The target is a DUF3850 domain-containing protein from Pseudomonadota.

Target sequence: MRLCLSRKKSMNTRPKSGDNERRFVRLFESKAPEIHLLGKRRFWTGDVEISVDQSFADEGIEYLVEIDSANMAKLLVGQYVLLNQVRGRGTAAYFLVVHAYQNYNPMRTVHNLQLVNEQLYNGNGIPFGAIHLNALANWEGGIPGLIKLACTI

Starting minibinder sequence: RRIKYRFIDGYSPEDQNIIRMLLHFYANGQITEEELRRKVKRAMASDSPEKVERFIRFIIEDAAQ

Predicted starting complex, target first:
């Protein structure tokens, strides 16, 4: 009882990560109902594993989505590197980071991932974009519209 | 590495996001020209056929460099 009350009283406190993923899912289902979200996607090579929070396929492209509630941009760098190394780049993929941390600027993630892509993959790493969850209110629907709305280089 | 993507005059930032993604897939042989044409048509469904064709031509020509 008091834990529920505490969460209600702290409405200026950041939601837990599961709450932000559920908010993303509800919005996605509203704006792209034709696309079935496949949930968590995991990749392995040997003893190394990497995952993303959500995934979907559209027109032969695998979309890999991380819903990030933290202010720890360097963890996304490691995730991007492992996606490139473990999933690989042989088939079409797109990495989308959805930020939920209050006032997080998605261009911070874009700049970090661009540096990695340029220095480690000669610009041929998995394409990526970043967007704040609040900016998805401007999404008019459909997967091309989502990609158009994301921040990138 | 030299500039892999050139500034794309006449296209909005949103269109440039799609151009960069599709150029990457096409240049790396991950989609065919037929798939490219379908994807551009879908992404630019509200645009004139002339703008759509310029978009496709830009991607094909840039990938050839």
């Amino acid at each position: 009882m008091r834990l529920c009350l505490s969460r209600k009283k702290s409405m200026n406190t950041r939601p837990k990560s599961g709450d932000n993923e559920r908010r993303f899912v509800r919005l996605f289902e509203s704006k792209a109902p034709e696309i079935h979200l496949l949930g968590k996607r995991r990749f392995w090579t040997g003893d190394v594993e990497i995952s993303v929070d959500q995934s979907f396929a559209d027109e032969g492209i695998e979309y890999l989505v991380e819903i990030d509630s933290a202010n720890m941009a360097k963890l996304l760098v490691g995730q991007y590197v492992l996606l490139n190394q473990v999933r690989g780049r042989g088939t079409a993929a797109y990495f989308l980071v959805v930020h939920a941390y209050q006032n997080y600027n998605p261009m911070r993630t874009v700049h970090n991932l661009q540096l990695v892509n340029e220095q480690l993959y000669n610009g041929n790493g998995i394409p990526f974009g970043a967007i704040h969850l609040n900016a998805l209110a401007n999404w008019e629907g459909g997967i091309p519209g989502l990609i158009k709305l994301a921040c990138t280089i | 590495r030299r500039i892999k993507y050139r500034f794309i005059d006449g296209y909005s930032p949103e269109d440039q996001n799609i151009i960069r993604m599709l150029l990457h897939f096409y240049a790396n042989g991950q989609i065919t020209e037929e798939e490219l044409r379908r994807k551009v048509k879908r992404a630019m469904a509200s645009d004139s056929p002339e703008k759509v064709e310029r978009f496709i031509r830009f991607i094909i020509e840039d990938a050839a460099q």

All structures and effects on binding described here are a model's predictions, not measurements.

The first variant was E14Q+R42H. In the starting design, which served as the template, binder Glu14 lay against target Lys148, and binder Arg42 formed salt bridges with target Asp58 and Glu59 while touching Pro144. Predicted affinity fell. Gln14 kept its contact, but His42 only grazed Pro144, suggesting that a short, mostly neutral histidine could not replace arginine beside the acidic pair.

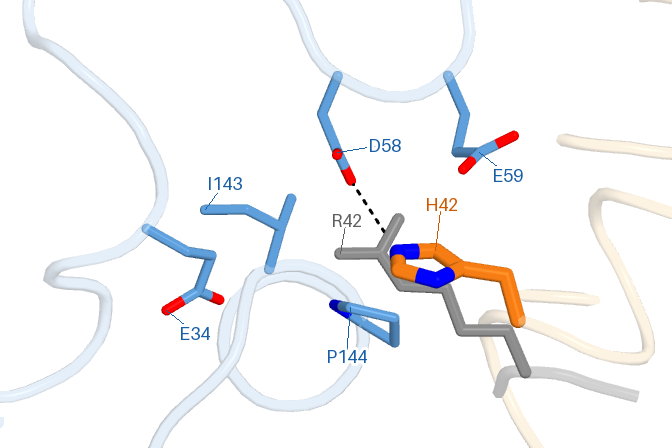
R42H near target Asp58, Glu59 and Pro144, with the old side chain gray, the new one orange and target residues blue. Each close-up shows one of several predicted models, with close polar atoms joined by dashes; a bond that most other predictions lack is treated as absent in the text.

R1H+F25Q changed binder Arg1, which brushed target Asn122, and Phe25 in the second helix, which rested on target Ile61, Ala92, Ala93 and Pro127. This variant was far less likely to bind, by the model, and no reliable complex emerged. A polar glutamine probably made a poor substitute for an aromatic ring on that nonpolar patch.

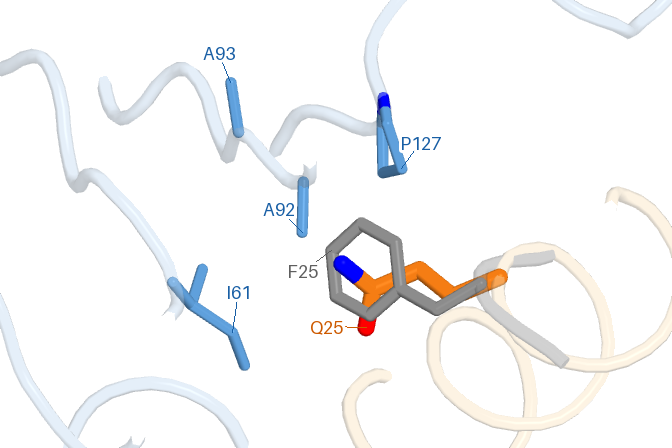
F25Q overlaid on the template's pose, with target Ile61, Ala92, Ala93 and Pro127.

K4R+F25W+K39R put a larger ring on the same patch. Binder Lys4 had no steady partner, while Lys39, in the third helix, touched target Ile61 and held Glu59 through a salt bridge and a backbone hydrogen bond. The modelled interaction became much weaker, leaving the binder's placement uncertain. Both arginines preserved charge, so the bulk of tryptophan was a plausible, though unisolated, cause.

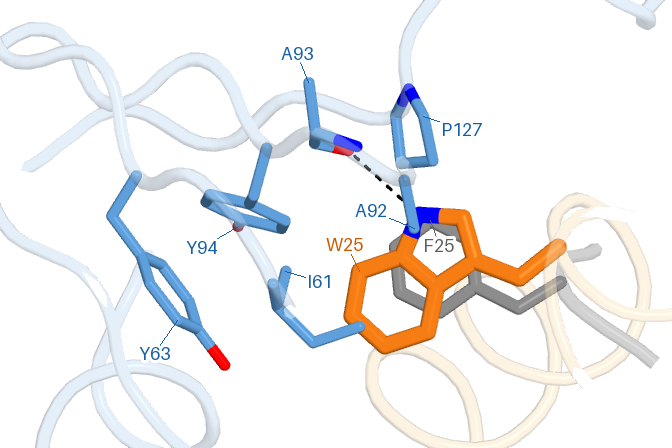
F25W among target Ile61, Tyr63, Ala92, Ala93, Tyr94 and Pro127.

E14D+D15W+N17D altered the start of the binder's second helix. Glu14 touched target Lys148, and Asp15 formed a salt bridge with it. Binder Asn17 hydrogen-bonded to the backbone of target Ile147, Lys148 and Ala150 and lay against Thr152. The substitutions were expected to hurt badly, and the model found no convincing arrangement. Tryptophan cannot form a salt bridge, and aspartate cannot donate hydrogen bonds as an amide does; either loss may have mattered.

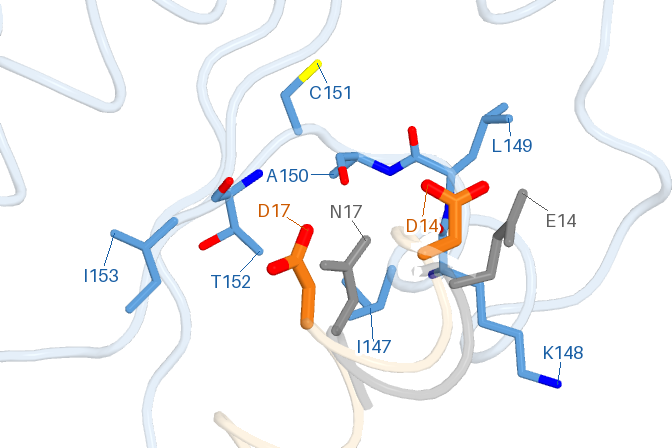
N17D and E14D superimposed on the template's pose, near target Ile147, Lys148, Ala150 and Thr152.

E14I+R20L+F25V placed aliphatic side chains where binder Glu14 met target Lys148, Arg20 met target Ile153 and Phe25 covered the nonpolar patch. Predicted affinity dropped sharply, with no dependable docking. Hydrophobicity alone was apparently insufficient: valine may have been too small to span the patch, and it also favors helices less than phenylalanine.

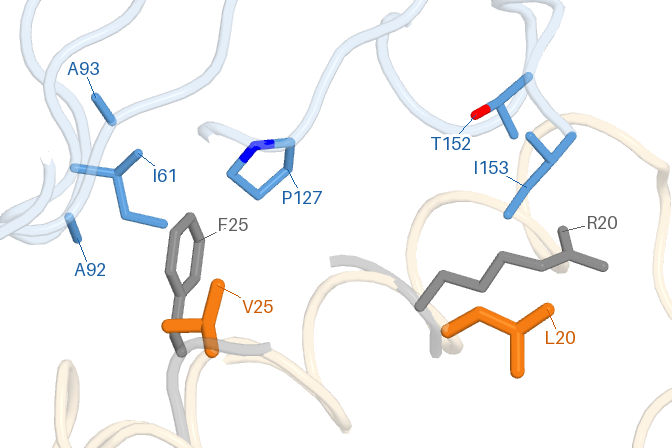
F25V and R20L laid onto the template's pose, with target Ile61, Ala92, Pro127 and Ile153.

In E14N+H24N+F25Y, substitutions at the Lys148 contact and the central ring accompanied one at binder His24, which leaned on target Asn124 and Pro127. By the model, binding became much less likely, and the complex was poorly defined. Tyrosine's hydroxyl might have lacked room or a partner, although its effect could not be separated from the others.

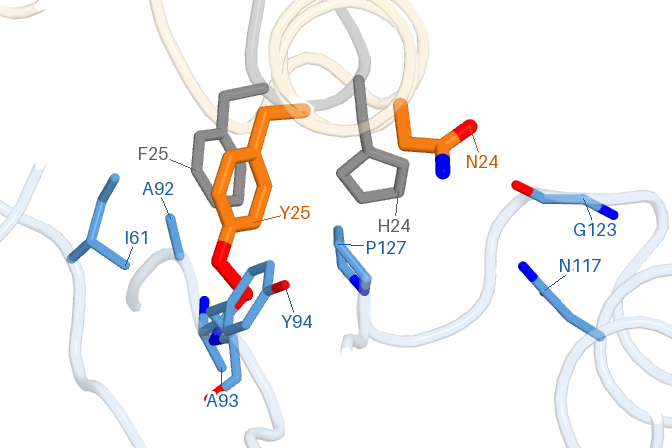
F25Y and H24N near target Ile61, Ala92, Tyr94 and Pro127.

R20Y+A43I replaced binder Arg20, beside target Ile153, and Ala43, which touched target Pro144 and hydrogen-bonded through its backbone to Lys148. The modelled interaction weakened greatly, and no trustworthy pose remained. Such a close approach to the target's helix may have left no space for isoleucine, though Tyr20 could also have interfered.

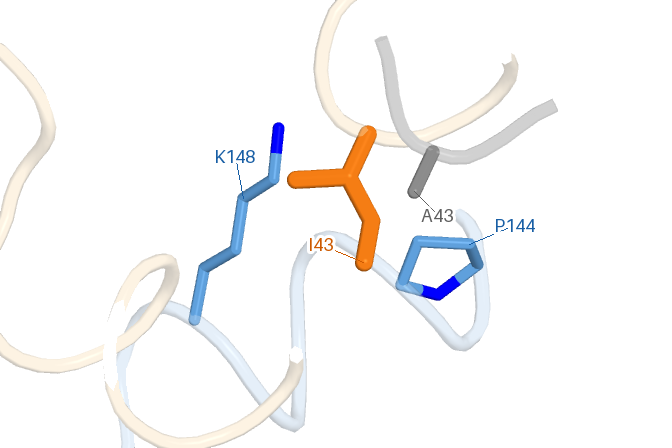
A43I overlaid on the template's pose, beside target Pro144 and Lys148.

M21Y+R42N involved binder Met21, nestled against target Tyr94 and Ile147, and Arg42, the partner of target Asp58 and Glu59. The pair was expected to hurt severely, and the model could not place the binder with confidence. A rigid ring may not have fitted where flexible methionine did, and asparagine lacked arginine's reach and charge.

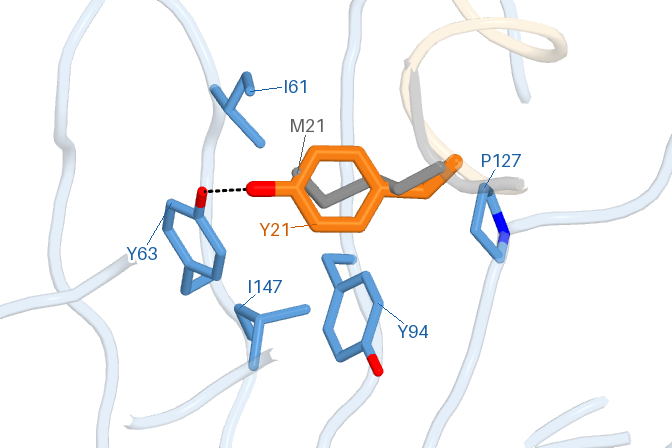
M21Y among target Ile61, Tyr63, Tyr94, Pro127 and Ile147.

R1M+H24N+F25Y changed binder Arg1, at the fringe near target Asn122, along with His24 and Phe25, which both touched target Pro127. Predicted affinity fell steeply, without a credible complex. The result resembled that of E14N+H24N+F25Y, pointing toward the substitutions they shared.

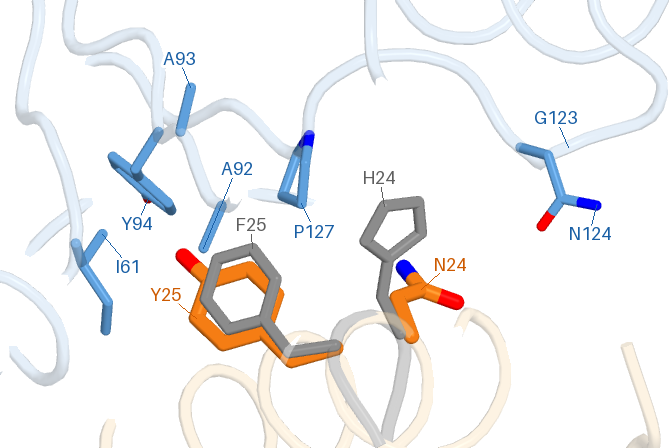
F25Y and H24N superimposed on the template's pose, near target Ile61, Ala92, Asn124 and Pro127.

R1M+H24N kept Phe25 while again replacing binder Arg1, near target Asn122, and His24, against target Asn124 and Pro127. The modelled interaction got weaker, but a defined complex survived. Binder Asn24 hydrogen-bonded to the backbone of target Asn124 and Gly125, and Met21 reached Pro127. However, binder Asn28 lost its hydrogen bond to Asn124 and Ala43 lost contact with target Pro144, perhaps outweighing those gains. Comparison with the preceding variant isolated F25Y: in this background, a single added hydroxyl deepened the predicted loss.

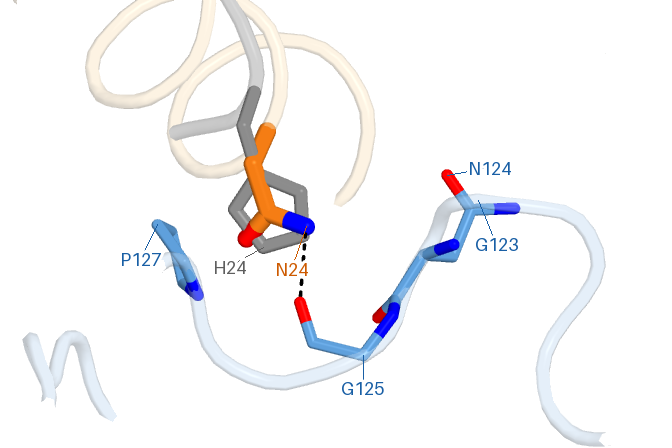
H24N beside target Gly123, Asn124, Gly125 and Pro127.

R42H+A43N altered neighbors in the binder's third helix, Arg42 facing the target's acidic pair and Ala43 meeting Pro144 and Lys148. The variant was far less likely to bind, by the model, and its position was unresolved. R42H had done less predicted harm alongside E14Q, so crowding by Asn43 seemed a likely contributor, as with isoleucine earlier.

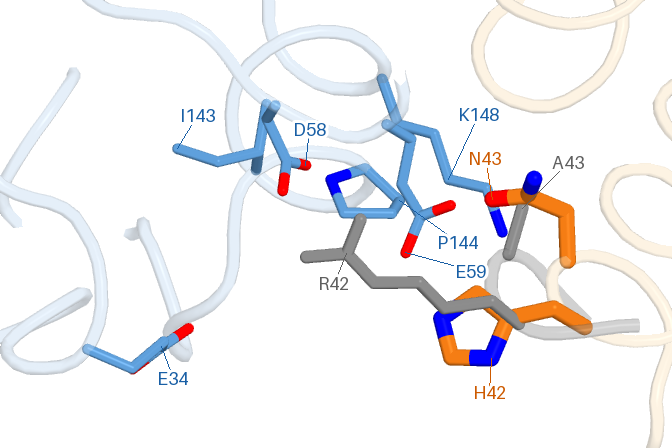
R42H and A43N near target Asp58, Glu59, Pro144 and Lys148.

N17Q+R20Y+F25V lengthened binder Asn17, which bonded to the target backbone around Lys148, and replaced Arg20 by target Ile153 and Phe25 on the nonpolar patch. This combination was expected to hurt greatly and gave no reliable pose. Glutamine might have carried the amide past its partners, but R20Y and F25V had each already appeared in variants with large predicted losses.

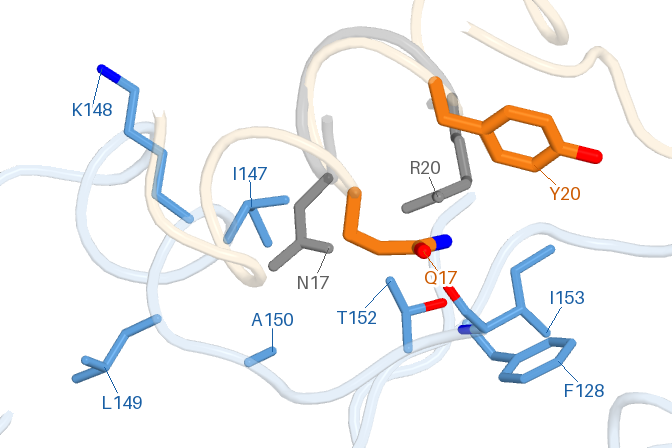
N17Q and R20Y laid onto the template's pose, with target Ile147, Lys148, Ala150 and Ile153.

E14G+K41R removed the binder side chain lying against target Lys148 and exchanged Lys41, which had no lasting target contact. Predicted affinity rose, and this variant became the template. Gly14 made only glancing contact with Lys148, and Arg41 still had no partner. The contacts did not explain the gain, but Glu14 appeared dispensable.

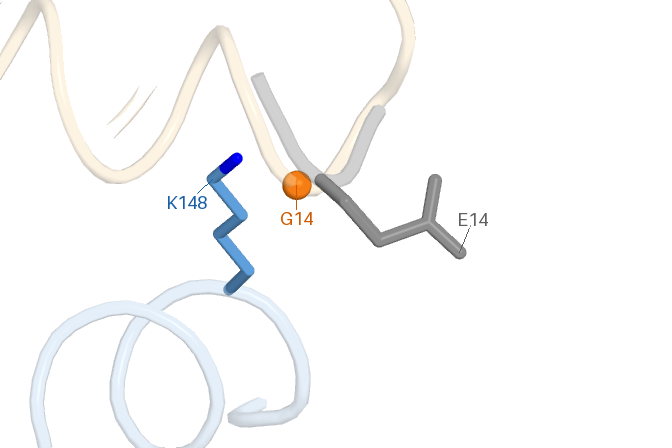
E14G beside target Lys148.

I3H+E35Q+K39L changed binder Ile3 and Glu35, neither steadily touching the target, and Lys39, which bonded to target Glu59 and touched Ile61. The modelled interaction grew stronger, and all three substitutions were carried forward. His3 stayed out of contact, Gln35 hydrogen-bonded to the backbone of Glu59, and Leu39 lay against Glu59 and Ile61. Binder Arg38 also came to rest on Glu59 as Arg42 ceased to. Removing a negative charge near the acidic loop, with new packing and hydrogen bonding, may have more than repaid the lost lysine salt bridge.

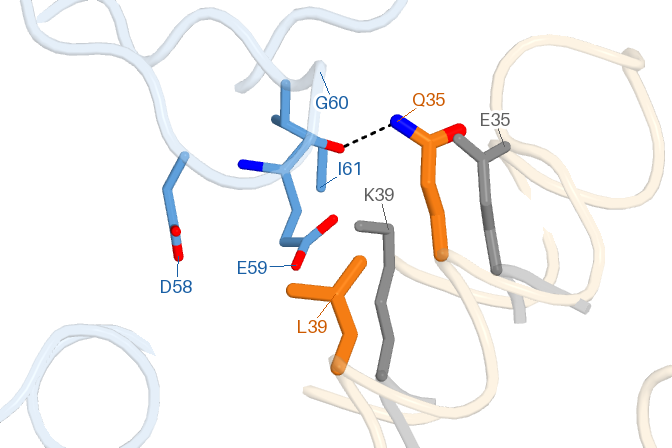
K39L and E35Q with target Asp58, Glu59, Gly60 and Ile61.

R1M+F55V replaced binder Arg1, which in this template formed a salt bridge with target Glu118, and Phe55, in the fourth helix with no steady target contact. The variant was more likely to bind, by the model, and became the template. Neither new residue engaged the target, so the contacts offered no explanation; an effect on the binder's own fold was possible.

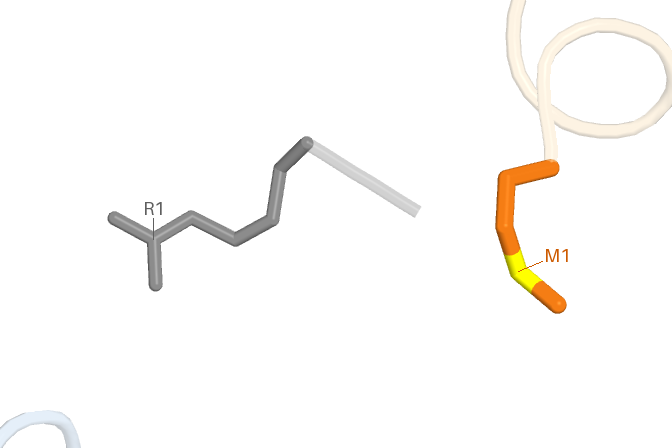
R1M with the earlier binder laid onto the new pose and no target residue close enough to be drawn.

N17E+I31N changed binder Asn17, still bonded to the backbone of target Ile147, Lys148 and Ala150, and loop residue Ile31, which skimmed target Glu59 and Ile61. Predicted affinity fell. Asn31 kept similarly faint contacts, whereas Glu17 lost the hydrogen bonds and touched only target Thr152, and binder Met21 slipped off Ile147. Together with the aspartate and glutamine variants, this suggested that the site needed both asparagine's short reach and its hydrogen-bond donor.

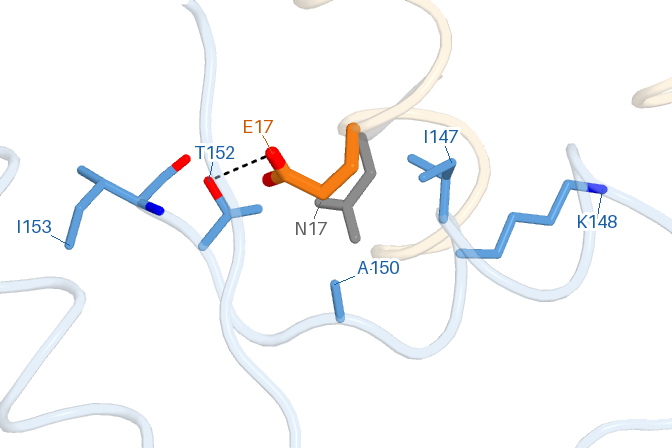
N17E near target Ile147, Lys148, Ala150, Thr152 and Ile153.

N28H+Q35E replaced binder Asn28, hydrogen-bonded to target Asn124, and Gln35, bonded to the backbone of target Glu59. These substitutions were expected to hurt, and the template stood. His28 kept a hydrogen bond to Asn124 and added packing, but binder His24 lost the bond it had by then made to that residue. Glu35 merely brushed target Glu59 and Gly60. Competition between the histidines or renewed repulsion from the acidic loop could have been responsible.

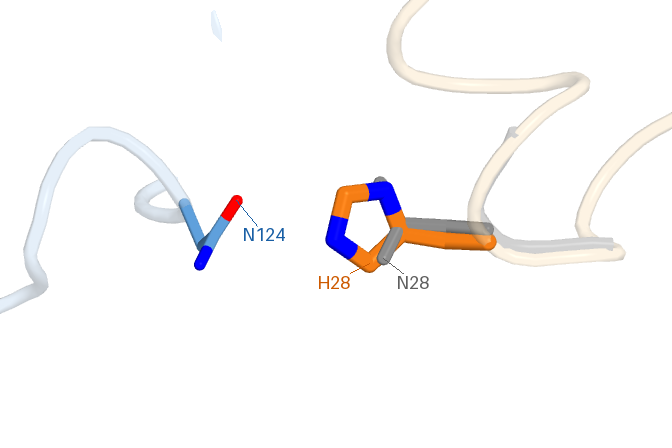
N28H beside target Asn124.

The best design overall combined R1M+I3H+E14G+E35Q+K39L+K41R+F55V. Its modelled interaction was much stronger than that of the starting design, and its interface was predicted with confidence.

Final sequence: MRHKYRFIDGYSPGDQNIIRMLLHFYANGQITEEQLRRLVRRAMASDSPEKVERVIRFIIEDAAQ

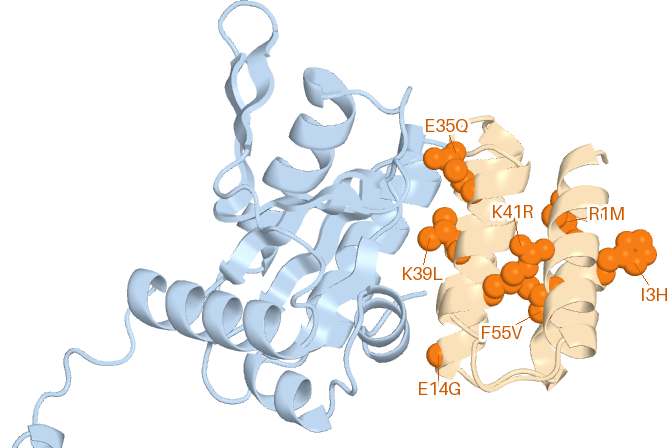
The final complex, with the target pale blue, the binder pale orange and side chains differing from the start as orange spheres.

For this target, the predictions favored a closely fitted nonpolar center on the binder's second helix: Phe25 over target Ile61, Ala92, Ala93 and Pro127, flexible Met21 against Tyr94 and Ile147, and Ile18 along the target helix bearing Pro144. Polar binder residues framed this center. Asn17 bonded to the target backbone, Asp15 paired with Lys148, His24 and Asn28 engaged Asn124, and Gln30 reached the backbone of Arg89. On the third helix, the model favored Arg38 and Arg42 facing target Glu59 and Asp58, a neutral amide at position 35, leucine at 39 and a small alanine at 43.

The predictions argued against replacing binder Phe25 with anything smaller, larger or more polar, putting acids at 17 or 35, giving up the charge at 42, or adding bulk at 21 or 43. Because substitutions were always tested in combination, most of these preferences remained inferences.